Scientist: The binder covers a surface of a nucleotidyltransferase domain-containing protein from Thermodesulfobacteriota, where helices and strands present hydrophobic side chains among acidic ones.

The target is MGLPEDLRRQLEAYFAEKEGVRRVILFGSRATSQATCRSDVDLLIVIDEKLPYLERLEKFCDLLLKFPTFEWDLLVWTEEELSKGKDRPFMREILKEGQVIYEREEKS

The starting design, an 87-residue minibinder, is QKKSLAYFYFNEILIIFQNYGLKGPFIKAVYLMRNGGPKISPKKFLRKVLKKYRKRKKVDPEIEEKLIKLLNRRLRKFFRILRELSQ

Modelled complex:
Amino acid sequence: MGLPEDLRRQLEAYFAEKEGVRRVILFGSRATSQATCRSDVDLLIVIDEKLPYLERLEKFCDLLLKFPTFEWDLLVWTEEELSKGKDRPFMREILKEGQVIYEREEKS
Amino acid sequence: QKKSLAYFYFNEILIIFQNYGLKGPFIKAVYLMRNGGPKISPKKFLRKVLKKYRKRKKVDPEIEEKLIKLLNRRLRKFFRILRELSQ
């Protein structure tokens, strides 16, 4: 039981409107088909700009206002930080089992 | 493994405290929790960080409430793992 389809579409639209979001990865029980409807929505949000960490979380707190019936757990990292940490066991699990639910279109 | 996850959370939360010059107090609090100190709530644990955060910036009360909720959830997970590793 990953994400409700309505929520998934709404998240895609939400993140498309946010500045500097490269991609978003769903992880945890909702990514591995072990979720109930009450399970956390665990997101790794990959951003362009290195900000102090609380400012990163603050930027996405309106997500909790827009979708108050879900429980959220947010990780907000830059691409550089992700690259440096990708071989650590917990991050490897996220990258192996996670589902990309949003990715910014790249100009070519 | 729980040890790897504990290290991950430790470093994430350490960065938050370090941004406000509270690295020493953070390390001391974690040490005390691992060595039989009293249980401390996430809200009490974050008190000095939130005080300094509010001084740097005016924050919409609704947004601040959600930020605190996110931080408390992460800290509950971290404290649980610390207790499990201390057994």
């Amino acid at each position: 039981m990953g994400l409700p389809e309505d929520l998934r579409r709404q998240l895609e639209a939400y993140f498309a409107e946010k500045e500097g979001v490269r991609r978003v990865i769903l992880f945890g029980s909702r990514a591995t088909s072990q979720a109930t409807c009450r399970s956390d929505v665990d997101l790794l949000i990959v951003i362009d700009e290195k900000l102090p960490y609380l400012e990163r979380l603050e930027k996405f707190c309106d997500l909790l206002l827009k979708f108050p019936t879900f429980e959220w757990d947010l990780l907000v990292w830059t691409e550089e930080e992700l690259s440096k940490g990708k071989d650590r066991p917990f991050m490897r699990e996220i990258l192996k089992e996670g589902q990309v639910i949003y990715e910014r279109e790249e100009k070519s | 493994q729980k040890k790897s996850l504990a290290y991950f959370y430790f470093n994430e939360i350490l960065i938050i405290f370090q941004n406000y010059g509270l690295k020493g107090p953070f390390i001391k609090a974690v040490y005390l929790m691992r060595n039989g100190g009293p249980k401390i709530s996430p809200k009490k644990f974050l008190r000095k960080v939130l005080k300094k955060y509010r001084k740097r910036k005016k924050v919409d009360p609704e947004i601040e409430e959600k930020l605190i909720k996110l931080l408390n959830r992460r800290l509950r997970k971290f404290f649980r793992i610390l207790r499990e590793l201390s057994q």

Colleague: All structures and outcomes here are computed predictions, with no binding measurements behind them. Each mutant is compared with the baseline, the best design so far. Substituted residues are the binder's, and their partners are the target's.

Scientist: Take phenylalanine 8 to tyrosine with leucine 71 to phenylalanine. Phe8 lies against Leu75, Trp77 and Phe90, and Leu71 against Leu54.

Colleague: Predicted binding is greatly reduced. Tyr8 trades Leu75 for Arg88, and Phe71 finds no stable partner. The hydroxyl may suit this hydrophobic patch poorly, or the ring at 71 may be too bulky.

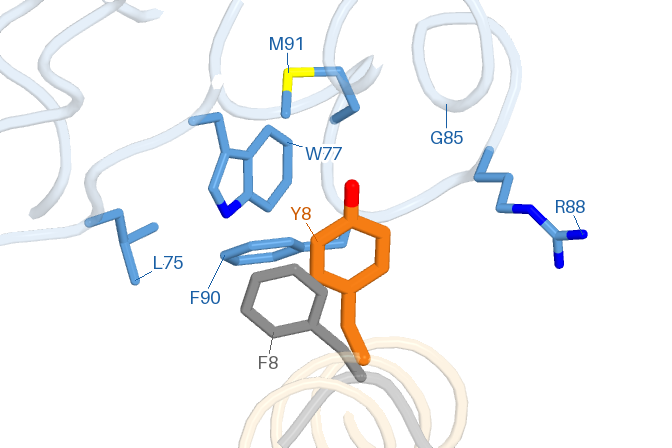
Phenylalanine 8 to tyrosine near Leu75, Trp77, Arg88 and Phe90, with the old side chain gray, the new one orange and target residues blue. These views use one predicted model apiece and draw its polar contacts as dashes; some don't hold up in repeat predictions, and the text doesn't count them.

Scientist: What about tyrosine 20 to methionine, glycine 24 to aspartate and lysine 66 to leucine? Tyr20 touches Leu54, Gly24 has no partner, and Lys66 meets Cys61, Leu64 and Leu65.

Colleague: This mutant ranks lower. Met20 and Leu66 keep those partners, and Asp24 gains none. The binder's Lys57 shifts its salt bridge from Glu58 to Glu55, but no single cause stands out.

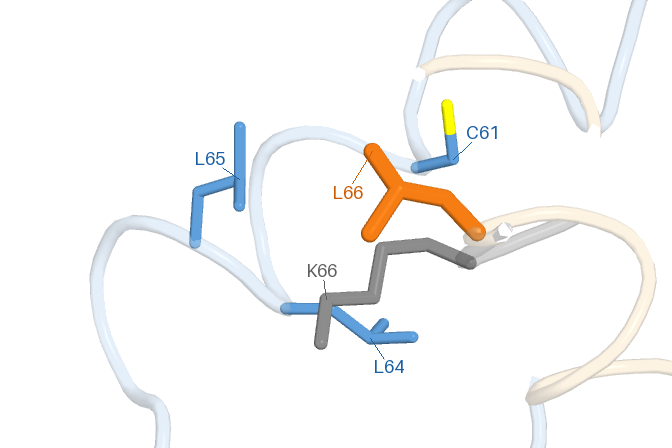
Lysine 66 to leucine beside Cys61, Leu64 and Leu65.

Scientist: And glutamate 12 to alanine with tyrosine 20 to aspartate? Glu12 hydrogen-bonds to the target's Tyr53, while Tyr20 rests on Leu54.

Colleague: Predicted binding is improved, making this the baseline. Ala12 only grazes Leu75 and Trp77, and Asp20 leaves the interface. However, the binder's Phe8 reaches Phe27, and its Ile15 meets Tyr53 and Glu81. A smaller residue at 12 may let the first helix settle closer.

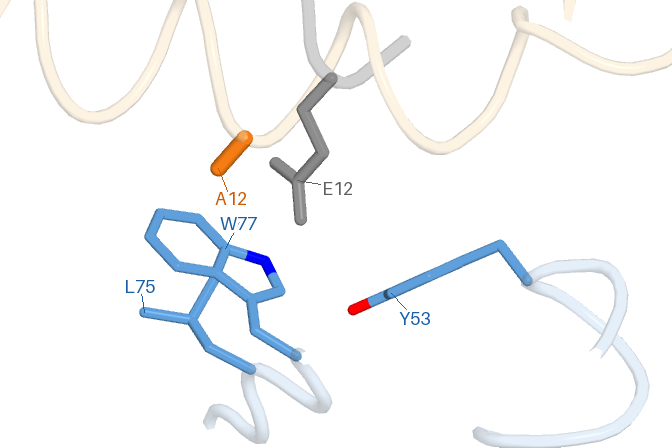
Glutamate 12 to alanine near the target's Tyr53, Leu75 and Trp77.

Scientist: Consider leucine 5 to lysine, asparagine 19 to glutamate and lysine 69 to arginine. The old residues contact Phe90, Pro52 and Glu71, respectively.

Colleague: Together they are predicted to be helpful, and all carry forward. Each keeps its partner, while the binder's Ser4 gains a hydrogen bond to Phe90's backbone and its Tyr9 reaches that residue too. A better-seated first helix could explain the gain.

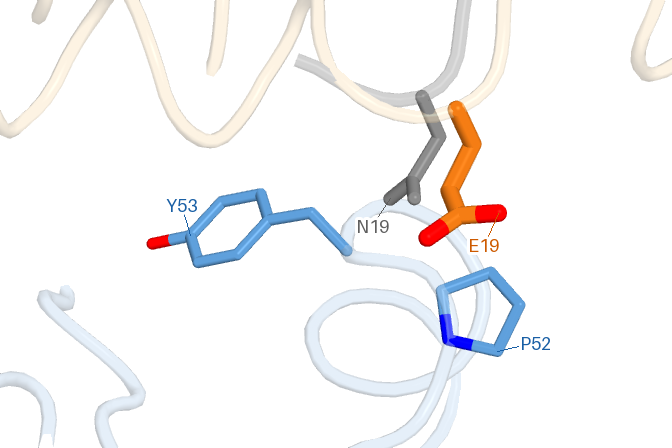
Asparagine 19 to glutamate beside the target's Pro52 and Tyr53.

Scientist: How about lysine 66 to leucine with arginine 74 to leucine? Lys66 lies on Cys61, Leu64 and Leu65. Arg74 pairs with Asp73, hydrogen-bonds to Leu74's backbone and touches Leu75.

Colleague: The mutant ranks higher and becomes the baseline. Leu66 keeps its neighbors, and the binder's Leu74 retains only Leu75. Arg69 also loses its salt bridge, but the binder's Leu70 reaches Leu57. Nonpolar packing probably outweighs the lost polar bonds, though the two contributions cannot be separated.

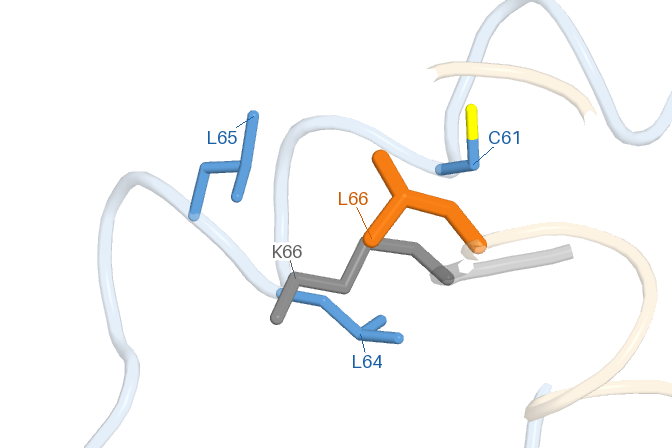
Lysine 66 to leucine against Cys61, Leu64 and Leu65.

Scientist: Next come tyrosine 7 to aspartate and alanine 12 to glutamate. Tyr7 leans on Arg88, and Ala12 on Trp77.

Colleague: Predicted binding is reduced. Asp7 hardly reaches Arg88. Glu12 hydrogen-bonds to the target's Tyr53 and Trp77, but the binder's Ser4 loses Phe90 and its Phe8 loses Phe27. That fits the idea that a long residue at 12 displaces the helix, although losing Tyr7 could also matter.

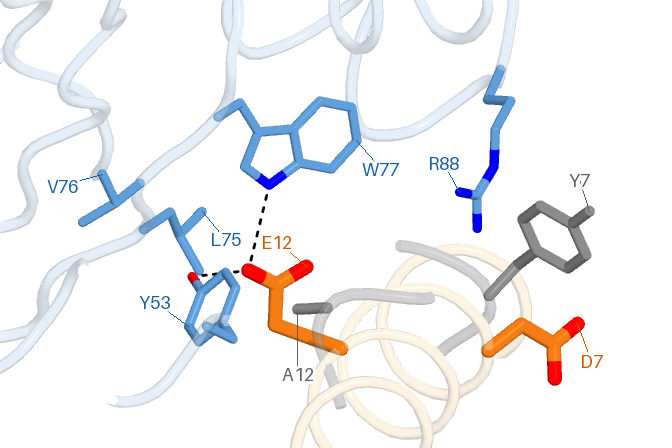
Alanine 12 to glutamate and tyrosine 7 to aspartate, with the target's Tyr53, Trp77 and Arg88.

Scientist: What of asparagine 11 to aspartate with valine 59 to isoleucine? Asn11 brushes Trp77 and Glu81, and Val59 has no steady partner.

Colleague: It ranks far lower, even though Asp11 forms a salt bridge with Arg88. Ile59 merely skims Glu58. The contacts don't explain the drop, though a new negative charge near Glu81 might be costly.

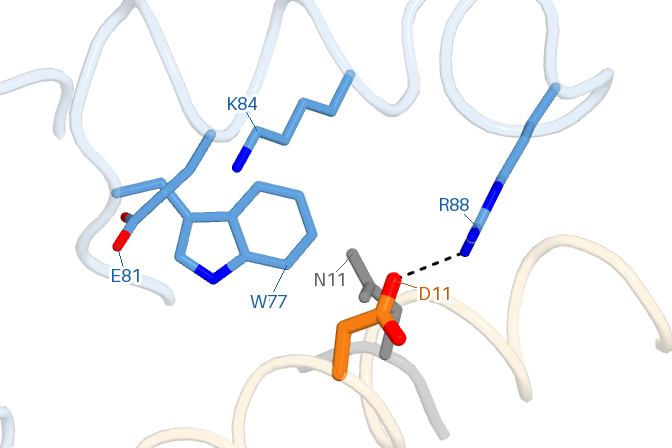
Asparagine 11 to aspartate among Trp77, Glu81, Lys84 and Arg88.

Scientist: Suppose phenylalanine 8 to tyrosine accompanies lysine 77 to aspartate. Phe8 now nestles among Phe27, Leu75, Trp77, Phe90, Met91 and Ile94. Lys77 forms salt bridges with Asp42 and Asp73.

Colleague: That pair is predicted to be very harmful. Tyr8 loses Ile94, and Asp77 sits close to Asp40, Asp42 and Asp73. Repulsion is a likely cause, perhaps compounded by a hydroxyl in the hydrophobic pocket.

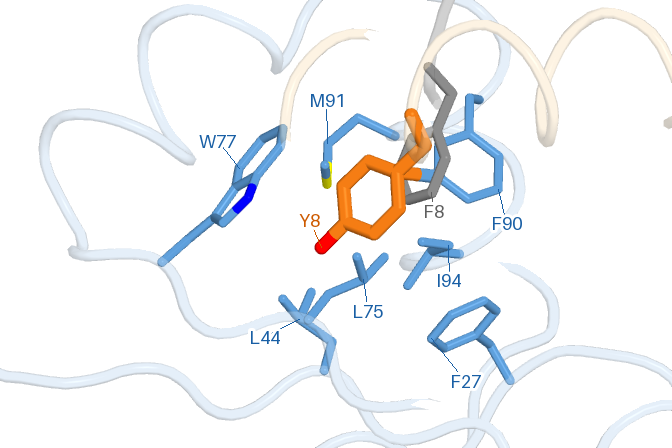
Phenylalanine 8 to tyrosine amid Phe27, Leu75, Trp77, Phe90, Met91 and Ile94.

Scientist: And lysine 58 to glycine with leucine 71 to isoleucine? Lys58 has no lasting contact, while Leu71 touches Leu54 and Leu57.

Colleague: Predicted binding is essentially unchanged, so the baseline stays. Gly58 has no partner either, and Ile71 keeps only Leu57. A similarly sized aliphatic residue seems tolerated there.

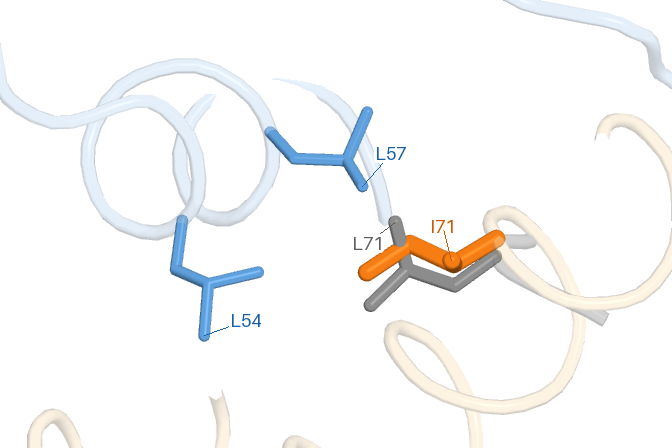
Leucine 71 to isoleucine beside Leu54 and Leu57.

Scientist: Take lysine 5 to arginine, tyrosine 53 to aspartate and lysine 77 to arginine. Lys5 touches Phe90, the binder's Tyr53 covers Leu54 and hydrogen-bonds to Glu58, and Lys77 pairs with Asp42 and Asp73.

Colleague: This one ranks much lower. Arg77 keeps its salt bridges and adds Asp40, but Arg5 leaves Phe90 and Asp53 scarcely touches Leu54. Replacing an aromatic ring with an acid near Glu58 is a plausible culprit.

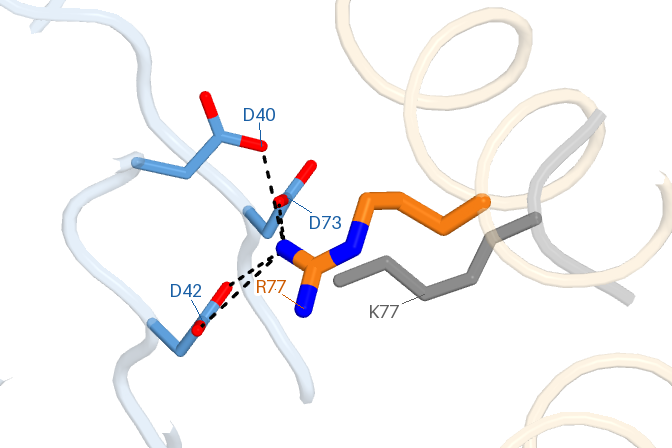
Lysine 77 to arginine facing Asp40, Asp42 and Asp73.

Scientist: What about asparagine 11 to aspartate, glycine 24 to aspartate and leucine 50 to alanine? Asn11 lightly touches Trp77 and Glu81, Gly24 nothing, and Leu50 just reaches Leu54.

Colleague: Predicted binding is sharply reduced. Asp11 contacts Trp77 and again pairs with Arg88, while Asp24 and Ala50 have no partners. Asp11 is suspect, but trimming Leu50 might also loosen the binder's fold.

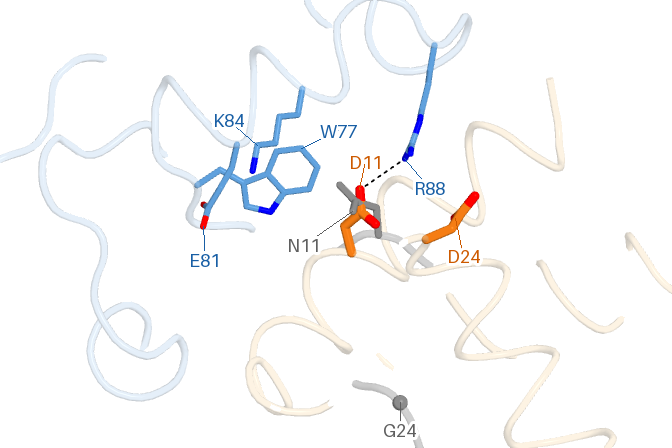
Asparagine 11 to aspartate and glycine 24 to aspartate, with Trp77, Glu81 and Arg88.

Scientist: And isoleucine 15 to valine with aspartate 20 to methionine? Ile15 spans the target's Tyr53, Trp77 and Glu81, while Asp20 has no partner.

Colleague: The combination is predicted to be harmful. Val15 barely reaches Tyr53, and Met20 only brushes Leu54. The binder's Phe8 also loses Phe27, Leu75 and Ile94, suggesting that the first helix shifts, perhaps because valine is shorter.

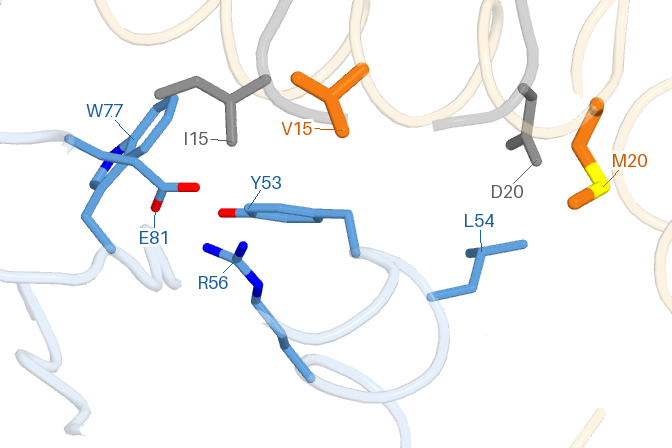
Isoleucine 15 to valine and aspartate 20 to methionine, near the target's Tyr53, Leu54, Trp77 and Glu81.

Scientist: Consider lysine 57 to arginine, isoleucine 63 to threonine and leucine 67 to arginine. Lys57 pairs with Glu58, both Ile63 and Leu67 touch Glu58 and Cys61, and Leu67 also meets Leu57.

Colleague: The mutant ranks far below the baseline. Arg57 preserves the salt bridge and Arg67 hydrogen-bonds to Leu54's backbone, but Thr63 and Arg67 both lose Cys61. Polar residues probably cover this largely nonpolar helix face poorly.

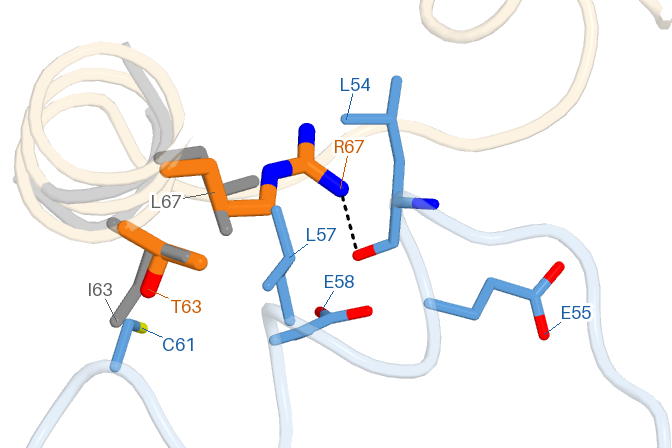
Leucine 67 to arginine and isoleucine 63 to threonine, along Leu54, Leu57, Glu58 and Cys61.

Scientist: How about serine 4 to tryptophan, arginine 73 to lysine and lysine 77 to alanine? Ser4 touches Pro89 and bonds to Phe90's backbone. Arg73 pairs with Asp40, Glu71 and Asp73 and bonds to Trp72's backbone. Lys77 pairs with Asp42 and Asp73.

Colleague: Predicted binding is greatly reduced. Trp4 reaches Phe27, Phe90 and Glu93, and Lys73 keeps the salt bridges, but both backbone hydrogen bonds vanish. Ala77 has no partner. Any of these losses could contribute.

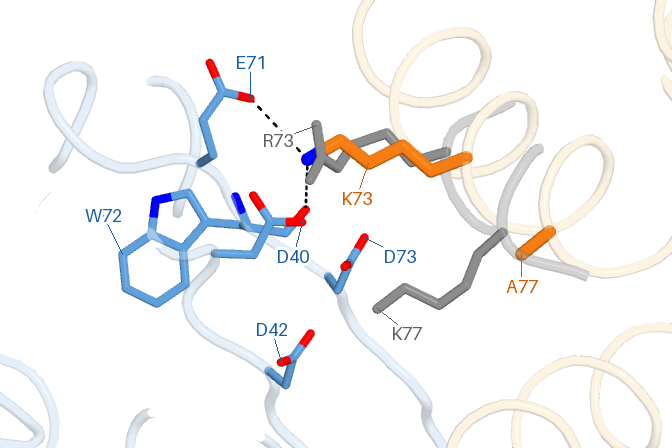
Arginine 73 to lysine and lysine 77 to alanine, facing Asp40, Asp42, Glu71, Trp72 and Asp73.

Scientist: Take asparagine 11 to aspartate, isoleucine 15 to valine and leucine 71 to isoleucine. Asn11 grazes Trp77 and Glu81, Ile15 contacts those and Tyr53, and Leu71 meets Leu54 and Leu57.

Colleague: It ranks lower. Asp11 pairs with Arg88, Val15 retains only Tyr53, and Ile71 keeps both leucines. Since Ile71 earlier appeared harmless, the other substitutions are likelier causes.

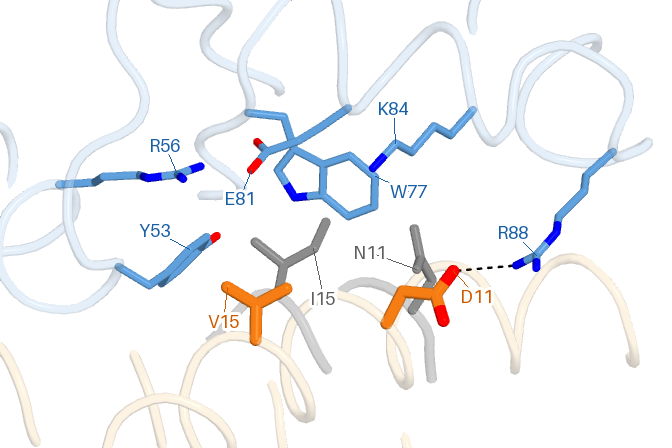
Isoleucine 15 to valine and asparagine 11 to aspartate, near the target's Tyr53, Trp77, Glu81 and Arg88.

Scientist: And serine 41 to alanine with asparagine 72 to glutamate? Neither old residue steadily touches the target.

Colleague: Predicted binding is reduced. Neither new residue touches it either, so the contacts offer no explanation.

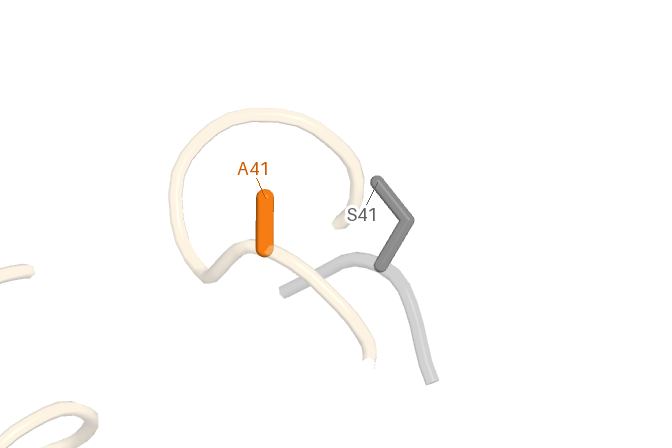
Serine 41 to alanine, with no target residue close enough to draw.

Scientist: Which design is best overall?

Colleague: The baseline carrying Lys5, Ala12, Glu19, Asp20, Leu66, Arg69 and Leu74. It ranks far higher than the start, with a confidently predicted interface.

Its sequence is QKKSKAYFYFNAILIIFQEDGLKGPFIKAVYLMRNGGPKISPKKFLRKVLKKYRKRKKVDPEIEELLIRLLNRLLRKFFRILRELSQ

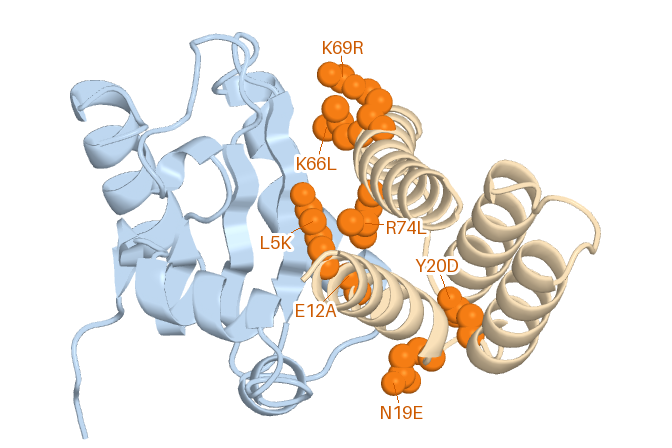
The final complex, with the target pale blue, the binder pale orange and side chains that differ from the start as orange spheres.

Scientist: What does this target want from a binder?

Colleague: On the binder's first helix, the predictions favor Phe8 in the pocket around Trp77 and Phe90, Ser4 bonding to Phe90's backbone, a small residue at 12 and isoleucine at 15. On its fourth helix, they favor aliphatic residues at 63, 66, 67, 70, 71 and 74 over the target's leucines and Cys61, with Arg73 and Lys77 facing the acidic cluster around Asp73. Between them, the binder's Tyr53 covers Leu54.

Since substitutions came in groups, individual effects remain inferences. Still, the predictions argue against tyrosine at 8, aspartate at 11, 53 or 77, and polar residues at 63 and 67, even where a new salt bridge or hydrogen bond is on offer.